The target is a thioredoxin family protein from Campylobacterota: MEVNLLKKIIKEKEAIIVYFSGENCSVCKVLQPKIKETIKNNFEKINFLEIKTEDYPLTCGEYSIFSIPTILVFLDGKEFARYGRNISIAQFIQNTSRPYNLLFG

The starting design is a helical minibinder of 91 residues: QDLFDELMEEFAEDPEAIARRHRRAMEELKRRGRADEDVYAMLDQLMQFAASIDEDDEDQQEQFRFQKNQVKALLEQNEEFRRFFLRVLAQ

In silico complex, binder last:
Amino acid sequence: MEVNLLKKIIKEKEAIIVYFSGENCSVCKVLQPKIKETIKNNFEKINFLEIKTEDYPLTCGEYSIFSIPTILVFLDGKEFARYGRNISIAQFIQNTSRPYNLLFG
Amino acid sequence: QDLFDELMEEFAEDPEAIARRHRRAMEELKRRGRADEDVYAMLDQLMQFAASIDEDDEDQQEQFRFQKNQVKALLEQNEEFRRFFLRVLAQ
Repeated sequence: MEVNLLKKIIKEKEAIIVYFSGENCSVCKVLQPKIKETIKNNFEKINFLEIKTEDYPLTCGEYSIFSIPTILVFLDGKEFARYGRNISIAQFIQNTSRPYNLLFG
Repeated sequence: QDLFDELMEEFAEDPEAIARRHRRAMEELKRRGRADEDVYAMLDQLMQFAASIDEDDEDQQEQFRFQKNQVKALLEQNEEFRRFFLRVLAQ
């Protein structure tokens, strides 16, 4: 996904998680389904978009992606949080719940 | 003539010299009010990671490959980054 299209999607969605991953990244493959399941169970109105970093190096630069996986959380068009490979799912849920409820509640 | 390999060879010989060159180039970019500083910080992180990488750690090797591919793609596709990279090499 090119930079301009991603910027447009982030502005158009009320909430979106952008997951930066790699084709040969073992941790990315294990973490991705956990993030998607967490969204489904706790934050069903948050959209999910995966970007394979090998295909879009300039997009990674624009959003300062220095390692993979990187999870960017956008609420109301603004970056609310970013997490790396050591994300705590419990902490992610705790941090996201109040802003999510303010946005959609 | 691969500029990336040339930089990594110089970095292996004298990491502190390359770090000083990178810092100077970053300060010049800030003075000019130029640029997405985060893109240029990627080169610094690659070099720091290369200095500490465990060759037997598969996860670290995957991160190193990611960072190398990013820098190489930027060198190919971004003229401003390529000029920055050359300034680091030429000092």

The site of interest on the target combines helical residues, including Ser26, Val27, Thr53, Pro57, Leu58 and Gly61, with a largely nonpolar loop from Ser64 to Ile68 and the nearby Arg85. All structures and binding effects here are predicted by computation, not measured in a laboratory. Each variant is built on the best design so far, which we call the template. The first template has no reliable placement on the target.

## Variant 1

Binder mutations A41W and M42T in helix 3 are tested with E62H in helix 4, and predicted binding is worse than the template's. Neither design docks reliably, so contacts cannot explain the difference. The template stays.

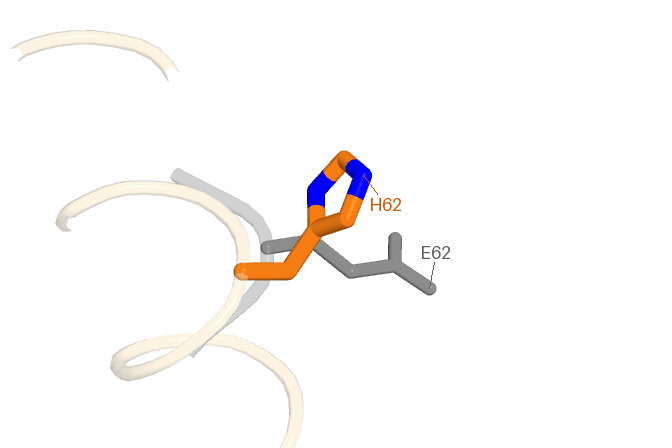
E62H, with the old binder laid onto the new pose, the old side chain gray and the new one orange; target residues, blue in other close-ups, are too distant to draw. Each close-up shows one of several predicted models, with close polar atoms joined by dashes; some don't hold up in repeat predictions, and the text doesn't count them.

## Variant 2

For V39E in helix 3 with Q70M in helix 4, the prediction is essentially unchanged binding. With still no defined interface, this says little about either position, and neither mutation is kept.

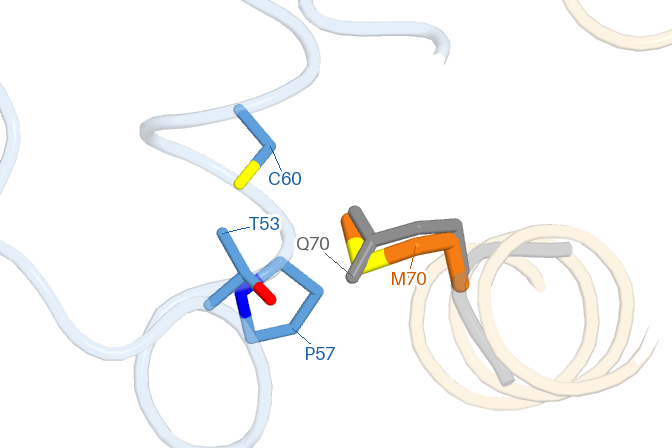
Q70M with target Thr53, Pro57 and Cys60.

## Variant 3

After D38N, V39Y and M42V, all in helix 3, computed affinity is about the same. Removing a charge and reshaping two hydrophobic side chains leaves the placement unresolved, and we keep the starting design.

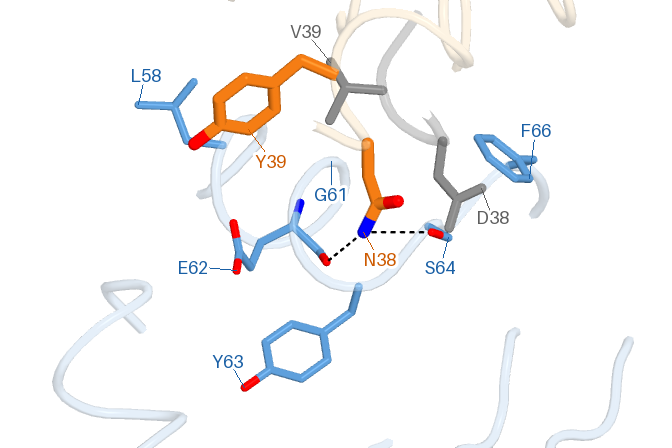
D38N and V39Y with target residues including Leu58, Gly61, Ser64 and Phe66.

## Variant 4

D38G alone is predicted to make a better binder, and it becomes the template. A defined complex now appears, with helices 3 and 4 against the target and binder Gly38 grazing target Gly61 and Glu62. An aspartate here would plausibly crowd that surface and repel the glutamate, whereas glycine allows a close approach. Asparagine also removed the charge in variant 3, without benefit, so size or backbone freedom may matter, although its companion mutations cloud the comparison.

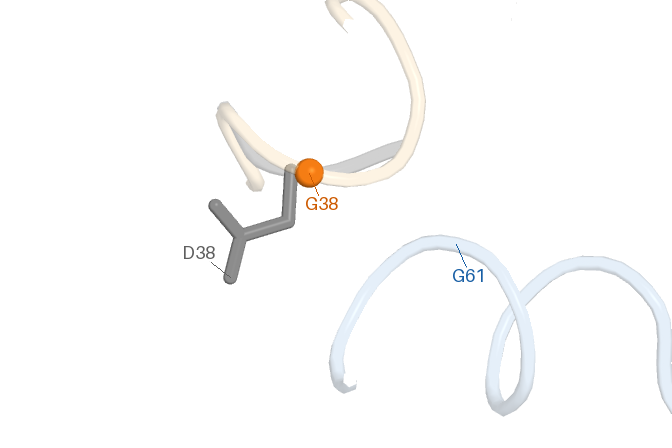
D38G beside target Gly61, with the old binder laid onto the new pose.

## Variant 5

With M42H and L74Y present, the binder's hold is expected to loosen. In the template, binder Met42 rests on target Cys60 and Phe66, while Leu74 in binder helix 4 covers target Pro57 and Leu58. The variant loses its defined placement and is dropped. A polar histidine or a bulky tyrosine could each disturb this nonpolar packing.

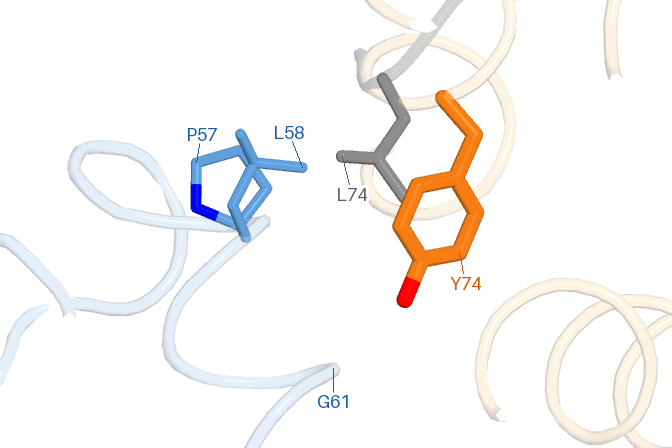
L74Y with target Pro57, Leu58 and Gly61.

## Variant 6

The predicted effect of V39T, E62G and L74V is much weaker binding. In the template, binder Val39 lies against target Leu58 and Gly61, sharing a backbone hydrogen bond with the latter, and binder Glu62 forms a salt bridge with target Arg85. The variant no longer docks reliably and is discarded. Threonine adds polarity, glycine removes the acid and may destabilize helix 4, and valine has less reach than leucine; any could contribute.

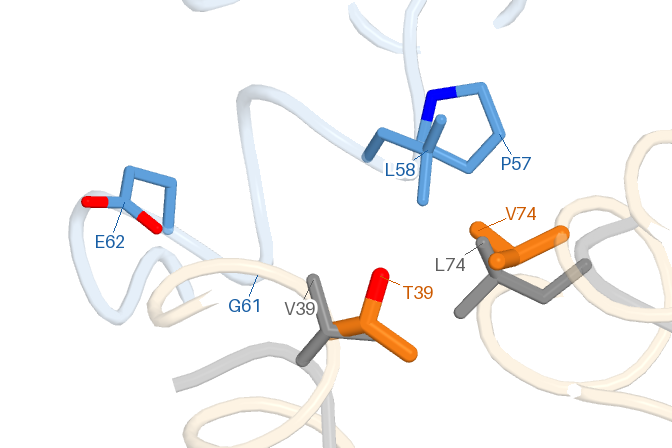
V39T and L74V near target Pro57, Leu58, Gly61 and Glu62, with the variant laid onto the earlier design's pose.

## Variant 7

Set against the template, the variant carrying A73V and N78L is predicted to bind worse. Binder Ala73 in helix 4 had sat on target Pro57, and Asn78 in the following loop had brushed target Leu58. Placement becomes uncertain, perhaps because a branched valine fits poorly against the proline ring. Neither mutation is retained.

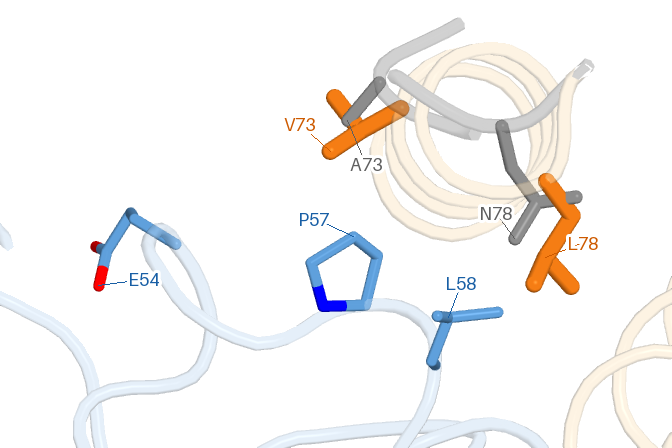
A73V and N78L near target Glu54, Pro57 and Leu58, with the variant laid onto the earlier design's pose.

## Variant 8

For F66M with Q77W, both in helix 4, the computed verdict is greatly weakened binding. Binder Phe66 had nestled among target Thr53, Ile65, Phe66, Ser67 and Ile68, and binder Gln77 had met target Pro57. No dependable complex remains, and the template stands. Methionine may fill the aromatic ring's space poorly, or tryptophan may crowd the proline.

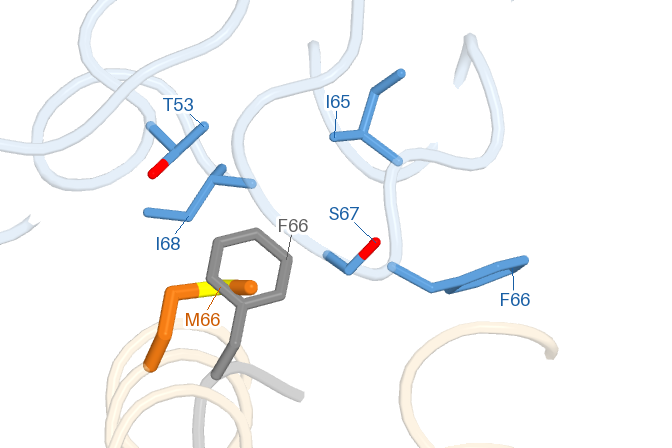
F66M with target Thr53 and Ile65 through Ile68.

## Variant 9

Modelled affinity after M42I, E62H and L74I is sharply reduced. The binder gives up the acid that paired with target Arg85, and two of its packing residues become branched next to the backbone. The variant has no settled pose and is set aside. Shape may matter as well as hydrophobicity, but we cannot separate that from the lost charge.

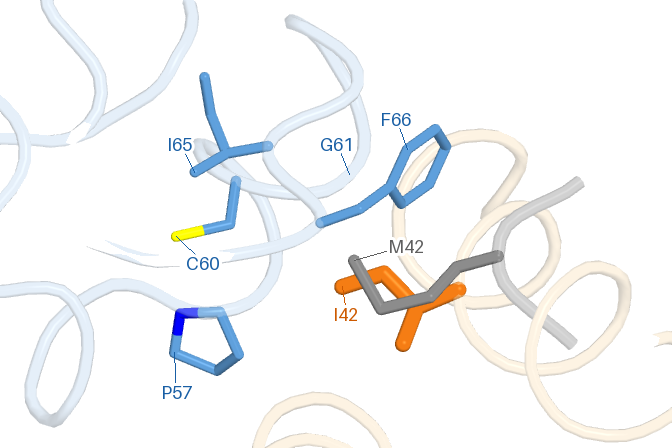
M42I with target Pro57, Cys60, Gly61, Ile65 and Phe66.

## Variant 10

A41G and Q45A in helix 3, with F66W in helix 4, are predicted to make a far better binder, which becomes the template. Binder Trp66 keeps the phenylalanine's packing partners and adds a hydrogen bond to target Thr53, something an indole can offer and a phenyl ring cannot. Binder Ala45 still meets target Phe66, and binder Gly41 now skims it.

The interface also rearranges. Binder Asp59 and Glu62 leave their salt bridges with target Arg85, the former to lean on target Val27 and the latter to hydrogen bond with the side chain and backbone of target Ser26. Binder Met42 loses target Cys60. A larger ring and a trimmed helix 3 may seat the binder more snugly, but no single mutation can take the credit.

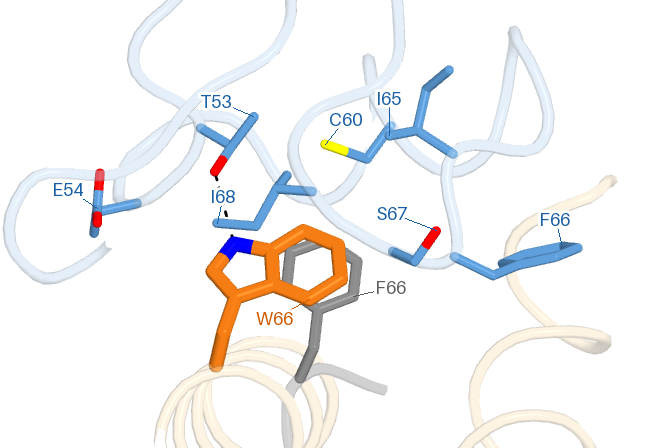
F66W with target Thr53, Glu54, Cys60 and Ile65 through Ile68.

## Variant 11

With D36N in a loop and N69R in helix 4, the binder's grip is expected to stay about the same. Binder residue 36 makes no lasting contact in either form, while binder Arg69 newly reaches target Glu54 and forms a salt bridge with target Asp55. That pairing may only repay the cost of ordering and desolvating the arginine. The template is unchanged.

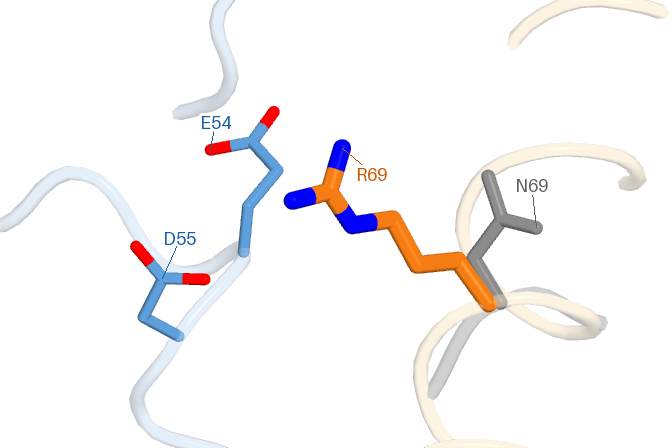
N69R with target Glu54 and Asp55.

## Variant 12

The computed effect of D59S, E62A and Q63M in helix 4 is weaker binding. Binder Ser59 trades target Val27 for a glancing contact with Arg85, and binder Ala62 loses the hydrogen bonds to target Ser26. Binder Met63 lies along target Ser67 and Ile68 but lacks glutamine's bond to the Ile68 backbone. New contacts at target Leu58 and Gly61 apparently cannot compensate, and the variant is dropped.

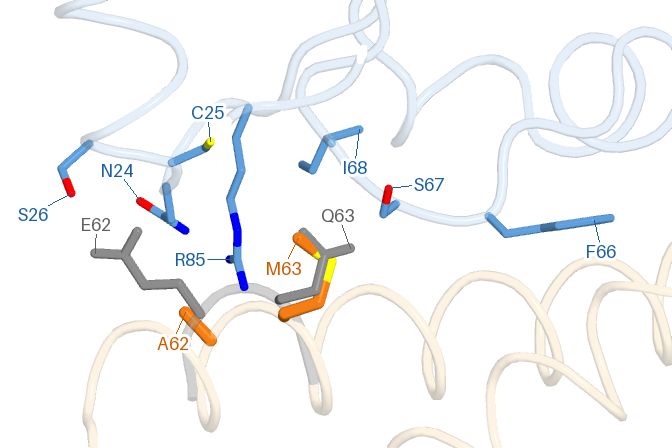
Q63M and E62A with target residues including Ser26, Ser67, Ile68 and Arg85.

## Variant 13

Compared with the template, the Q70V, A73H and L74I variant is predicted to bind far worse. All three helix 4 positions still touch target Pro57, and binder Ile74 adds target Leu58. However, valine cannot make binder Gln70's hydrogen bond to the target Thr53 backbone, and binder Asp59 and Asn78 lose their packing. The missing bond or a poorer fit around the proline could be responsible. We keep the template.

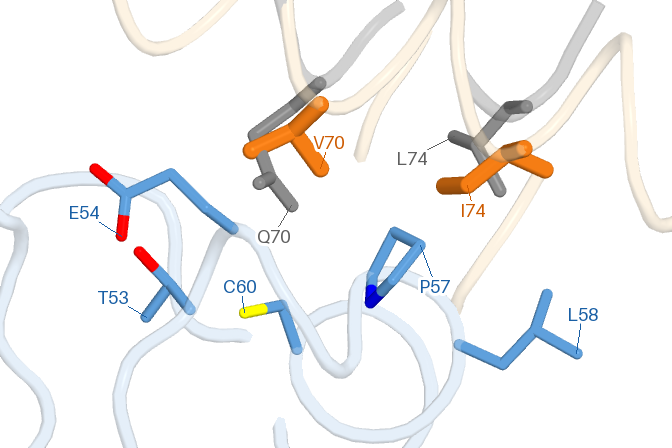
Q70V and L74I with target Thr53, Glu54, Pro57, Leu58 and Cys60.

## Variant 14

For E62R alone, the prediction is weakened binding. Binder Arg62 only brushes target Asn24 and Ser26, where glutamate had hydrogen bonded to the serine. Among other shifts, binder Asp59 returns to target Arg85 and binder Gln77 leaves target Pro57. Together with the alanine in variant 12, this suggests the position needs a hydrogen bond acceptor. Glutamate stays.

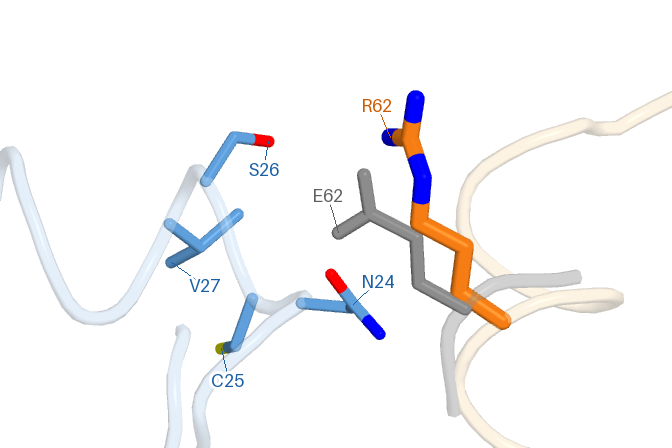
E62R with target Asn24, Cys25, Ser26 and Val27.

## Variant 15

After D59S, E62R and L74S, predicted affinity falls steeply. The binder loses its reliable placement, which E62R alone did not cause, and the variant is discarded. Stripping the leucine away from target Pro57 is a plausible added cost, though D59S may share the blame.

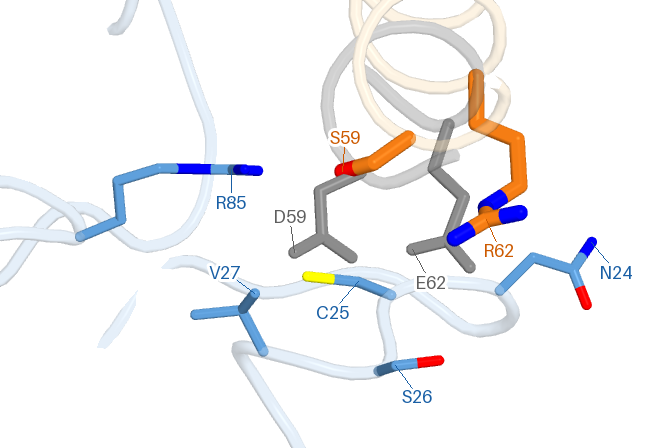
E62R and D59S with target Asn24 through Val27 and Arg85.

## Variant 16

R83E in helix 5 gives a binder predicted to be on par with the template, and it is not adopted. Neither side chain engages the target steadily. Binder Asp59 slips off target Val27 without evident cost, so that contact is probably minor.

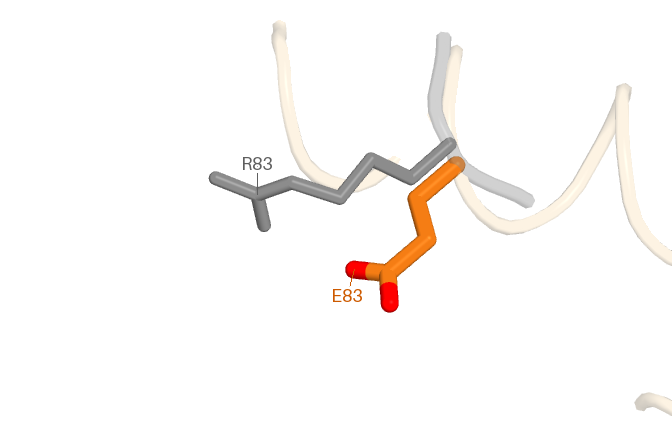
R83E, with no target residue near enough to draw.

## Variant 17

With M26A in helix 2 and N78S in the loop after helix 4, the binder's hold is expected to tighten, and both are carried forward. Binder residue 26 has no steady target contact before or after, and binder Ser78 touches target Leu58 more lightly than asparagine did. Elsewhere, binder Glu37 gains a hydrogen bond to target Ser64 and contact with target Phe66. The helices may have settled differently, but the local contacts do not explain the gain.

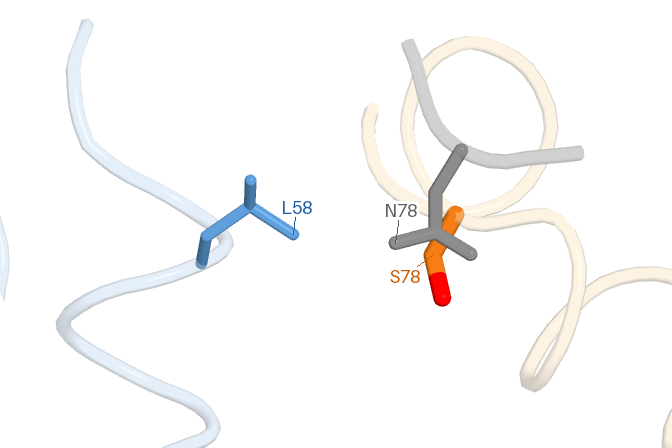
N78S beside target Leu58.

## Variant 18

The modelled effect of Q70I is much weaker binding. Binder Ile70 keeps target Pro57 and adds Thr53, but contacts shift across the interface, and binder Glu37 loses target Ser64 and Phe66. Binder Gln70 shows no steady hydrogen bond in this template, so a lost bond is a doubtful explanation. More plausibly, a β-branched side chain, as in variant 13, alters how helix 4 sits. Glutamine stays.

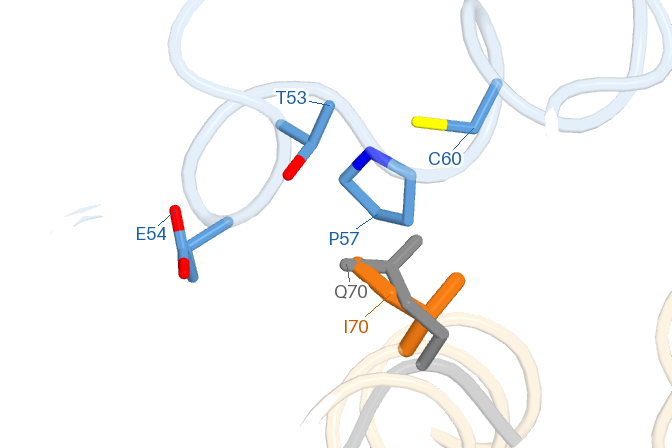
Q70I with target Thr53, Glu54, Pro57 and Cys60.

## Variant 19

Weighed against the template, V39E is predicted to bind far worse and is rejected. Binder Val39 has no persistent target contact in this template, whereas Glu39 presses on target Leu58, and binder Glu37 and Asp59 lose their contacts. A charge against a nonpolar side chain may displace helix 3. The same mutation seemed harmless in variant 2, probably because there was no defined interface to disturb.

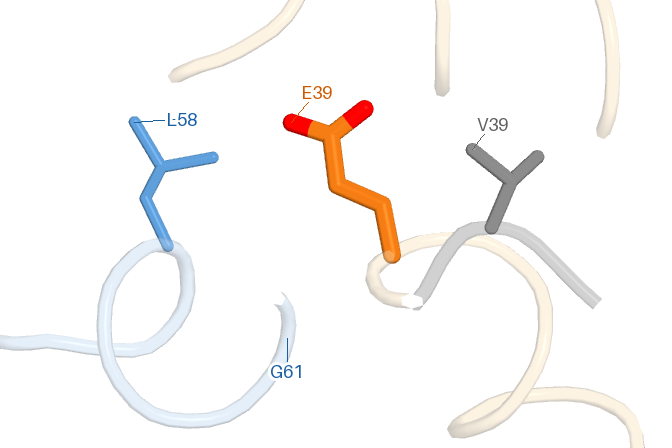
V39E with target Leu58 and Gly61.

## What this target wants

The best design is variant 17, which carries M26A, D38G, A41G, Q45A, F66W and N78S. Its interface is confidently modelled, and it is predicted to bind far better than the start.

Its sequence is: QDLFDELMEEFAEDPEAIARRHRRAAEELKRRGRADEGVYGMLDALMQFAASIDEDDEDQQEQFRWQKNQVKALLEQSEEFRRFFLRVLAQ

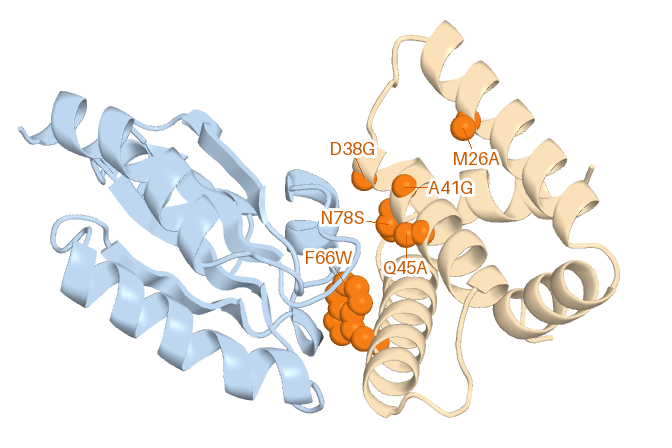
The final complex, with the target pale blue, the binder pale orange and side chains that differ from the start as orange spheres.

The predictions favor an interface built on binder helix 4, with a large aromatic at position 66, preferably tryptophan, between target Thr53 and the loop from Ile65 to Ile68. Polar side chains flank it with hydrogen bonds: binder Glu62 to target Ser26, and binder Gln63 and Gln67 to the backbone of target Ile68 and Phe66, respectively. Further along, binder Gln70, Ala73, Leu74 and Gln77 enclose target Pro57, and every variant that altered this set in a docked template fared worse.

On binder helix 3, the predictions favor glycine at 38 and small residues at 41 and 45, the latter pair tested only alongside the tryptophan. Binder Glu37, Met42 and Ala45 then cover target Phe66. The clearest things to avoid in the binder are aspartate at 38, glutamate at 39, arginine at 62 and isoleucine at 70. Extra salt bridges or hydrophobic contacts do not by themselves improve predicted binding; a close fit that preserves the hydrogen bonds appears to matter more.